# Tuning a nanobody against PTS galactitol transporter subunit IIB

The target is PTS galactitol transporter subunit IIB from a Candidatus Bathyarchaeota archaeon.

Target sequence: MRKNILVACGTAIATATIVAGKLKEFLKNHNIDANVIQCRFTEIDYYVKTLGRVDLIVTTAGFPERRDIPIVNGVPFISGIGREALEKKILEILKSH

Starting nanobody, numbered sequentially along its chain: QVQLVESGGGLVQAGDSLRLSCAASGRTFNILFDGWFRQALGKEREFVAVILKSDGSTYYTDSVKGRFTISRDNAKNTVYLQMNSLKPEDTAVYYCARITIGVDEDGYYYLDKDYWGQGTQVTVSS

This is the structural model for those sequences.
């Protein structure tokens, strides 16, 4: 099943680009077929509606939780610190869907 | 306290190369990445290239991939942008930027501070 993942940012588009790149690499290494879509926080609801299903939101800042879609902080992809724990959490989320 | 100073801009012809330098002075703690951004007349500032502190990985906006290379010389505290095969659409003011990371009491990492240089003009004529 192809997954839909949003990489969302406020105004710092470069961080979303870095996170999206690292995330695509990680997904490829685990043979997970996914669309990775960069967007702004204000565009999340648009993509949820138009894609019909979003399996994960990865942010580059603190962000309020949603009841409908899991959100994780993607900064460990940039910093390298805590990356293994983040990757494990992403796998748990994507496998439970 | 932290100053970023860009140099190396100028007027060139399409197909030429330029190398931009960004010298950092002052102490910066917890650097997440350094990068180059540009702003063309009448447009919003866009990222061009970033280089991560953690592992040296580089990322580029699509329009410059294969033509531009970001690099860092830690001994000189300087970041470079090698711009090859320049096109008129590369015309812009180029800004160097440095982004830092912080950690809160719960162990969450966040983007802390950003530092910007004054900018250097690059003009590419046809």
């Amino acid at each position: 099943m192809r997954k839909n993942i949003l990489v969302a940012c406020g105004t710092a588009i470069a961080t979303a680009t870095i996170v999206a790149g690292k995330l695509k690499e990680f997904l490829k290494n685990h043979n997970i077929d996914a669309n990775v879509i960069q967007c702004r926080f204000t565009e999340i609801d648009y993509y949820v509606k138009t894609l019909g299903r979003v399996d994960l939101i990865v942010t580059t800042a603190g962000f309020p939780e949603r009841r409908d879609i899991p959100i994780v902080n993607g900064v460990p992809f940039i910093s390298g610190i805590g990356r293994e724990a983040l990757e494990k959490k992403i796998l748990e989320i994507l496998k439970s869907h | 306290q932290v100053q970023l100073v860009e140099s190396g801009g100028g007027l060139v012809q399409a197909g030429d190369s330029l190398r931009l330098s960004c010298a950092a002075s002052g102490r910066t703690f917890n650097i997440l990445f350094d990068g180059w951004f540009r702003q063309a007349l009448g447009k919003e500032r866009e990222f061009v290239a970033v280089i991560l502190k953690s592992d040296g990985s580089t990322y580029y906006t699509d329009s410059v991939k294969g033509r531009f290379t970001i690099s860092r010389d830690n001994a000189k505290n300087t970041v470079y942008l090698q711009m090859n095969s320049l096109k008129p659409e590369d015309t812009a003011v180029y800004y160097c930027a440095r982004i830092t990371i912080g950690v809160d009491e719960d162990g969450y990492y966040y983007l802390d501070k950003d530092y910007w240089g004054q900018g250097t003009q690059v003009t590419v004529s046809s």

Every structure and binding outcome here is a computed prediction, not a measurement.

## 1. p.Leu52Glu and p.Ser54Asn

In the binder's CDR2, Leu52 rests against target Ile18 and Ile78, while Ser54 hydrogen-bonds to the Ile78 backbone and touches target Ser79. Together, these substitutions are predicted to destabilize the complex. The variant has no reliable placement. A charge between two isoleucines is plausibly costly, though Asn54 may share the blame.

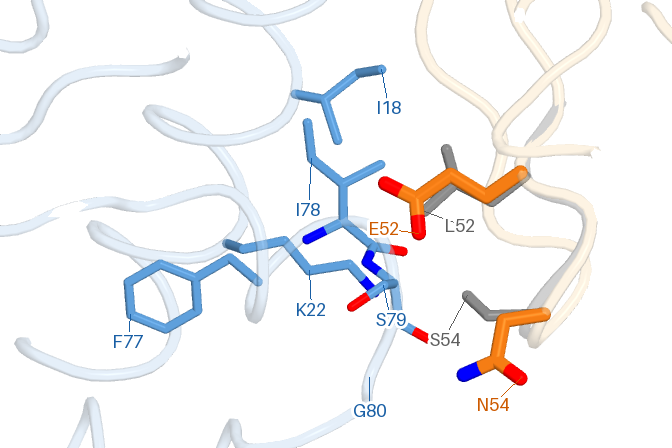
p.Leu52Glu and p.Ser54Asn, overlaid on the parent's pose near target Ile18, Ile78 and Ser79, with old side chains gray, new ones orange and target residues blue. Each close-up shows one of several predicted models, with close polar atoms joined by dashes; a bond that most other predictions lack is treated as absent in the text.

## 2. p.Ser57Tyr and p.Leu111Trp

Ser57 in CDR2 hydrogen-bonds to target Lys22, and Leu111 in CDR3 leans on target Thr15. Predicted binding is weaker, and the pose is too uncertain to interpret. Either aromatic ring may be too large for its site.

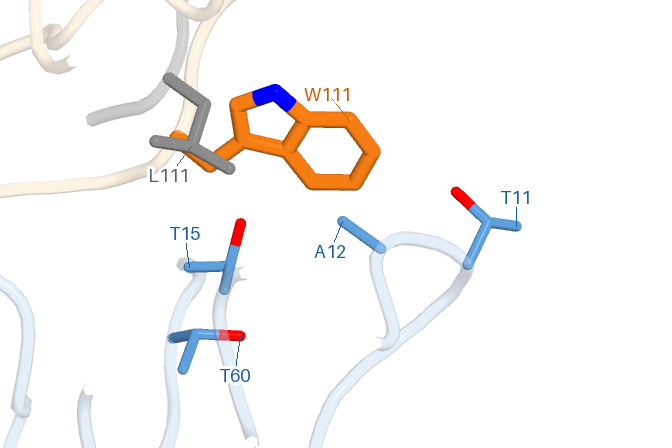
p.Leu111Trp beside target Thr11, Ala12, Thr15 and Thr60.

## 3. p.Phe33Tyr and p.Tyr109Pro

Phe33 in CDR1 sits against target Thr15 and Ile18, and Tyr109 in CDR3 covers target Val75 and Ile81. The pair is predicted to stabilize the complex, and this design becomes the parent sequence.

Tyr33 keeps the ring's contacts and adds a hydrogen bond to Thr15. Pro109 retains its predecessor's partners, adds target Pro76 and makes a backbone hydrogen bond to target Asn73, whose own backbone now bonds to binder Tyr108. These gains, perhaps helped by proline stiffening the loop, seem to outweigh lost CDR2 contacts with target Lys22 and Ser79.

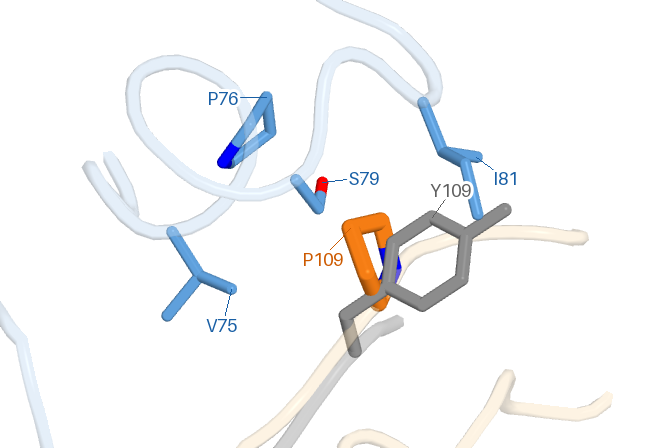
p.Tyr109Pro among target Val75, Pro76, Ser79 and Ile81.

## 4. p.Gly107Leu and p.Leu111Phe

Gly107 in CDR3 only grazes target Ile81, while Leu111 now contacts target Thr15 and Val75. Predicted binding weakens, with no dependable pose. A ring may crowd position 111, or the loop may need glycine's flexibility.

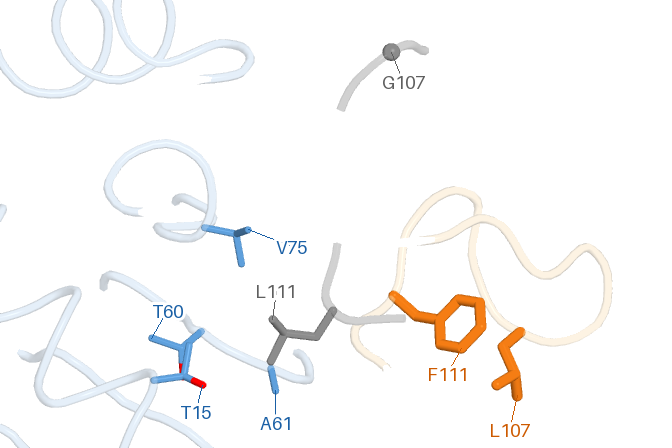
p.Gly107Leu and p.Leu111Phe, overlaid on the parent's pose near target Thr15, Thr60, Ala61 and Val75.

## 5. p.Ser57Glu and p.Tyr108Glu

Ser57 now just brushes target Lys22. Tyr108 lies against target Asn73 and Pro76 and hydrogen-bonds to the Asn73 backbone. With two glutamates, predicted binding is stronger, and both enter the parent sequence.

Glu57 forms a salt bridge to Lys22, which already pairs with binder Asp55, and Glu108 hydrogen-bonds to Asn73. Some nonpolar contact fades at binder positions 33, 52, 108 and 109, so the new polar pairings probably supply the gain, in unknown shares.

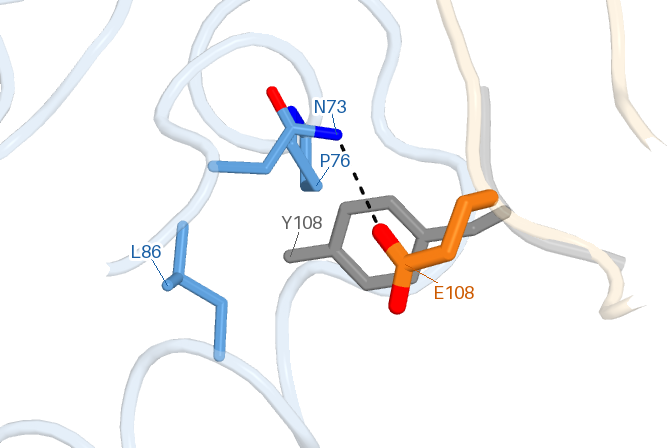
p.Tyr108Glu near target Asn73, Pro76 and Leu86.

## 6. p.Leu111Val and p.Lys113Glu

Leu111 rests on target Thr15, whereas Lys113, also in CDR3, has no lasting target partner. The design is predicted to destabilize the complex. The shorter Val111 only skims target Thr15, Thr60 and Val75, and Glu113 finds no partner either. Looser packing or the charge reversal could be responsible.

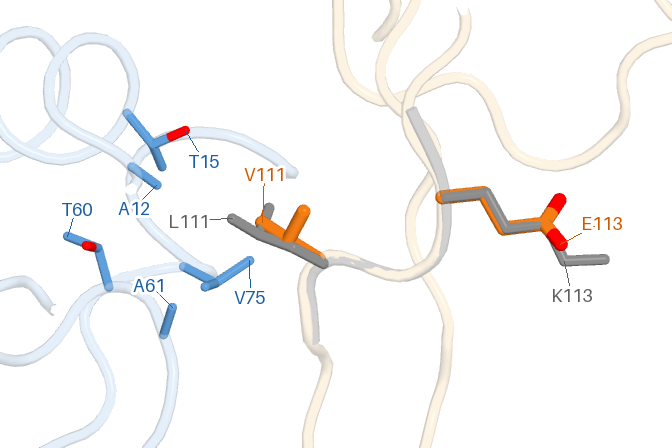
p.Leu111Val and p.Lys113Glu, with target Thr15, Thr60, Ala61 and Val75.

## 7. p.Tyr33Thr and p.Glu108Met

Tyr33 hydrogen-bonds to target Thr15 and contacts target Ile18, while Glu108 hydrogen-bonds to target Asn73. Predicted binding comes out weaker. Thr33 scarcely reaches target Ile18 and Ile78, and Met108 merely brushes Asn73. Losing both hydrogen bonds and the ring likely costs more than binder Leu111 gains against target Ala61 and Val75.

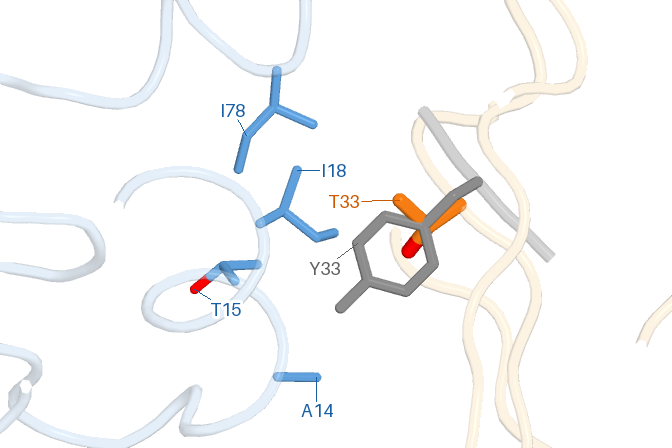
p.Tyr33Thr facing target Ala14, Thr15, Ile18 and Ile78.

## 8. p.Ile101Val, p.Pro109Tyr and p.Leu111His

In CDR3, Ile101 contacts target Val75 and Ser79, Pro109 meets target Asn73, Val75 and Pro76, and Leu111 touches target Thr15. The trio is predicted to destabilize the complex.

Val101 keeps only a faint contact with Val75. Tyr109 preserves the backbone bond to Asn73, so that bond does not require proline, but trades Pro76 for target Ile81. His111 gives up Thr15 for a backbone bond with target Thr60. Thinner packing and the loss of binder Glu108's bond to Asn73 may outweigh new hydrogen bonds from binder Tyr33 and Ser54.

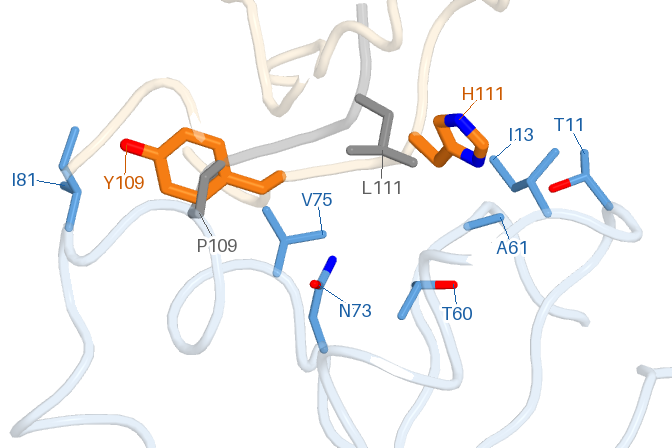
p.Pro109Tyr and p.Leu111His near target Thr60, Asn73, Val75 and Ile81.

## 9. p.Pro109Asn and p.Leu111Ser

Pro109 bonds through its backbone to target Asn73 and nestles against target Val75 and Pro76. Leu111 contacts target Thr15. Predicted binding is weaker with this polar pair.

The pose moves, and Ser111 hydrogen-bonds to the backbone of target Thr60 while still touching Thr15. Asn109 loses Pro76, and binder Glu108 again loses its bond to Asn73. Extra hydrogen bonds apparently need not compensate for a disturbed loop.

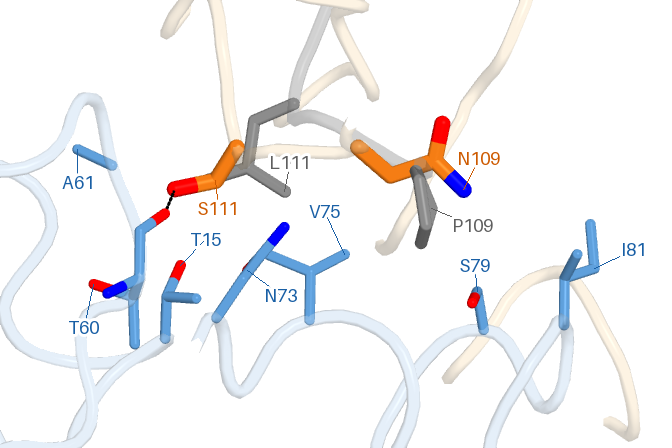
p.Pro109Asn and p.Leu111Ser near target Thr15, Thr60, Asn73 and Val75.

## 10. p.Pro109Asn and p.Tyr110Gly

Pro109 holds target Asn73, Val75 and Pro76, while neighboring Tyr110 only grazes Val75. These substitutions are predicted to destabilize the complex. The binder repositions, and neither new residue keeps a stable contact. All three designs replacing Pro109 lose binder Glu108's bond to Asn73, suggesting that proline helps position its neighbor.

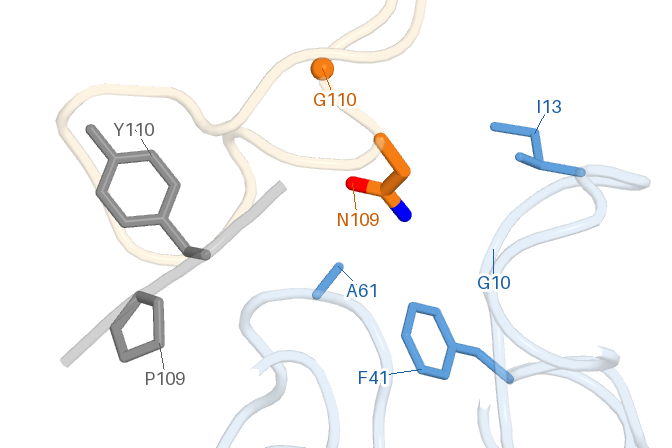
p.Pro109Asn and p.Tyr110Gly, with the parent overlaid on the new pose near target Gly10, Ile13, Phe41 and Ala61.

## 11. p.Glu108Met and p.Leu111Thr

Glu108 hydrogen-bonds to target Asn73, and Leu111 lies against target Thr15. Predicted binding is much weaker. Met108 again cannot replace the hydrogen bond, and Thr111 exchanges the Thr15 contact for a bond to the backbone of target Thr60. Both losses may matter, but the contacts do not fully explain so large a drop.

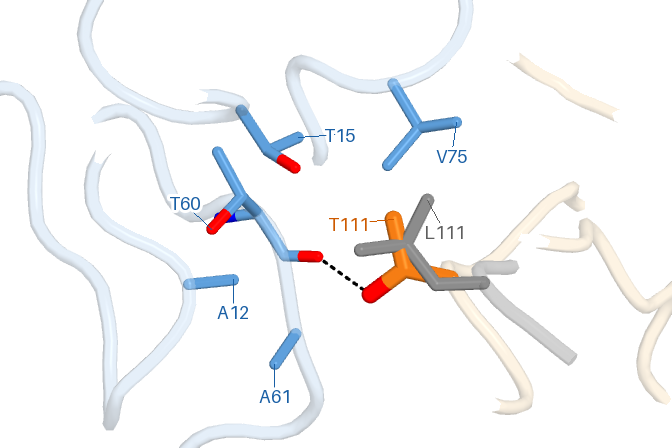
p.Leu111Thr beside target Thr15, Thr60, Ala61 and Val75.

## 12. p.Ile101Phe, p.Tyr110Gln and p.Leu111Val

Ile101 sits against target Val75 and Ser79, Tyr110 skims Val75, and Leu111 touches target Thr15. The combination is predicted to stabilize the complex and becomes the parent sequence.

Phe101 contacts Ser79 and target Ile81, while Gln110 and Val111 touch the target only lightly. Binder Leu32, Tyr33 and Leu52 gain contacts with target Val75, Thr15 and Ile18, respectively, although binder Tyr59 loses a hydrogen bond to target Lys22. Better overall seating may explain the result. Val111 also appeared in design 6, so its value cannot be separated from its companions.

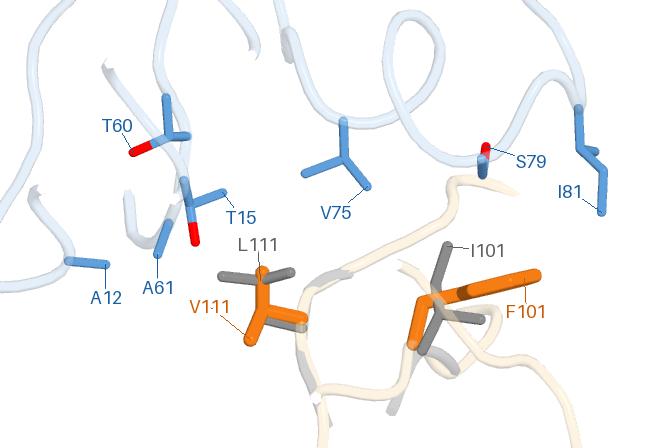
p.Ile101Phe and p.Leu111Val near target Thr15, Val75, Ser79 and Ile81.

## 13. p.Tyr33Gln and p.Asp55Tyr

Tyr33 hydrogen-bonds to target Thr15 and presses against it and target Ile18. Asp55 in CDR2 forms a salt bridge with target Lys22. The substitutions are predicted to destabilize the complex severely, leaving no trustworthy pose. Removing an interface ring and a charge pair at once probably takes away too much support.

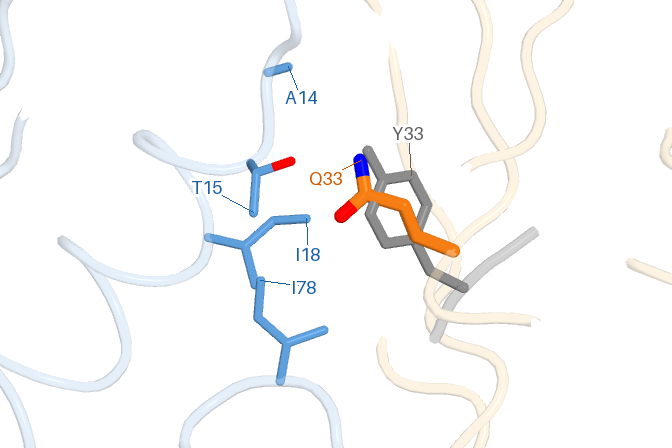
p.Tyr33Gln facing target Ala14, Thr15, Ile18 and Ile78.

## 14. p.Leu32Pro, p.Ser54Arg and p.Tyr59Ile

Leu32 in CDR1 spans target Val75, Ile78 and Ser79. In CDR2, Ser54 hydrogen-bonds to the Ile78 backbone, and Tyr59 rests on target Ile18. Predicted binding is far weaker.

The binder settles differently: Pro32 disengages, Arg54 loses the hydrogen bond, and Ile59 contacts target Lys22 instead. Binder Leu52 also leaves Ile18. The likely cost is a broken hold on the two target isoleucines.

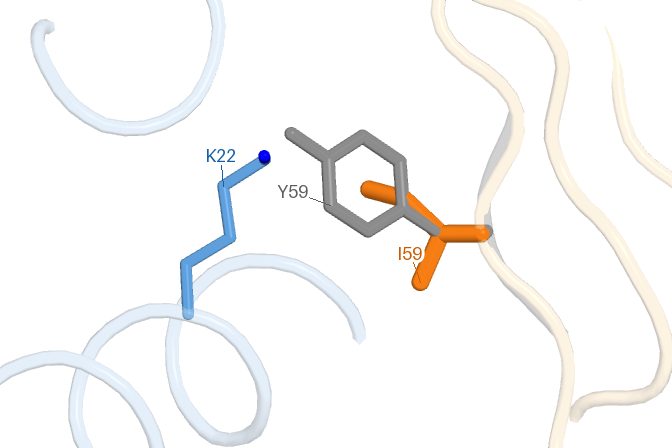
p.Tyr59Ile beside target Lys22, with the parent overlaid on the new pose.

## 15. p.Phe101Leu and p.Asp114Val

Phe101 contacts target Ser79 and Ile81, while Asp114 in CDR3 has no consistent partner. Predicted binding strengthens, and both substitutions join the parent sequence.

Leu101 lightly touches target Val75, Ser79 and Ile81, and Val114 grazes target Ile13. Binder framework residue Phe37 moves its contact from target Ala14 to Ile13, while binder Glu108 and Pro109 gain packing against target Gly62 and Asn73. Removing a charge near hydrophobic Ile13 may help, but such light direct contacts leave the cause uncertain.

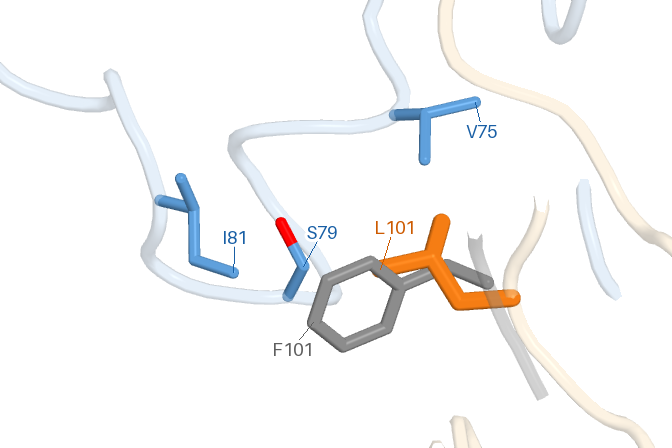
p.Phe101Leu beside target Val75, Ser79 and Ile81.

## 16. p.Thr28Asp, p.Lys53Leu and p.Ile99Ala

Thr28, Lys53 and Ile99 lie in CDR1, CDR2 and CDR3, respectively, and none steadily contacts the target. Replacing them is predicted to destabilize the complex greatly. The new residues make no steady contacts either, but binder Tyr33 loses its packing against target Ala14 and Thr15 and its bond to the Thr15 backbone. The effect is presumably indirect, perhaps through altered support for the loops.

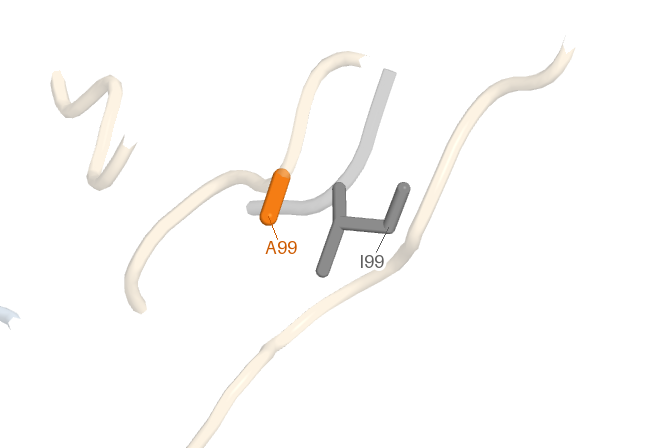
p.Ile99Ala, with no target residue near enough to be drawn.

## What this target wants from a binder

Design 15 is the best overall, with a confidently modelled interface and much stronger predicted binding than the start. It carries p.Phe33Tyr, p.Ser57Glu, p.Ile101Leu, p.Tyr108Glu, p.Tyr109Pro, p.Tyr110Gln, p.Leu111Val and p.Asp114Val.

Final sequence: QVQLVESGGGLVQAGDSLRLSCAASGRTFNILYDGWFRQALGKEREFVAVILKSDGETYYTDSVKGRFTISRDNAKNTVYLQMNSLKPEDTAVYYCARITLGVDEDGEPQVDKVYWGQGTQVTVSS

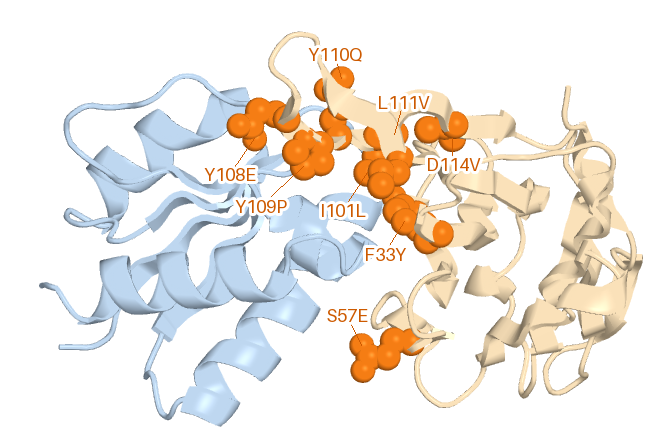
The final complex, with the target pale blue, the binder pale orange and side chains that differ from the start as orange spheres.

The predictions favor hydrophobic cover for target Ile13, Ala14, Ile18 and Ile78, supplied by binder Leu32, Phe37, Phe47, Val50, Leu52, Tyr59 and Val111. At binder position 33, they favor tyrosine, which combines ring packing with hydrogen bonds to target Thr15.

Around that patch, they favor a small hydrogen-bonding residue at binder position 54 for the target Ile78 backbone, and acids at 55 and 57 for target Lys22, although Glu57 also lies near the like-charged target Glu25. In CDR3, binder Glu108 and Pro109 suit target Asn73, Val75 and Pro76.

Since every design changes several residues, the warnings are tentative. The predictions argue against charge at binder position 52, large rings at 111, and replacing Tyr33, Glu108 or Pro109. Even loop residues that never touch the target deserve caution.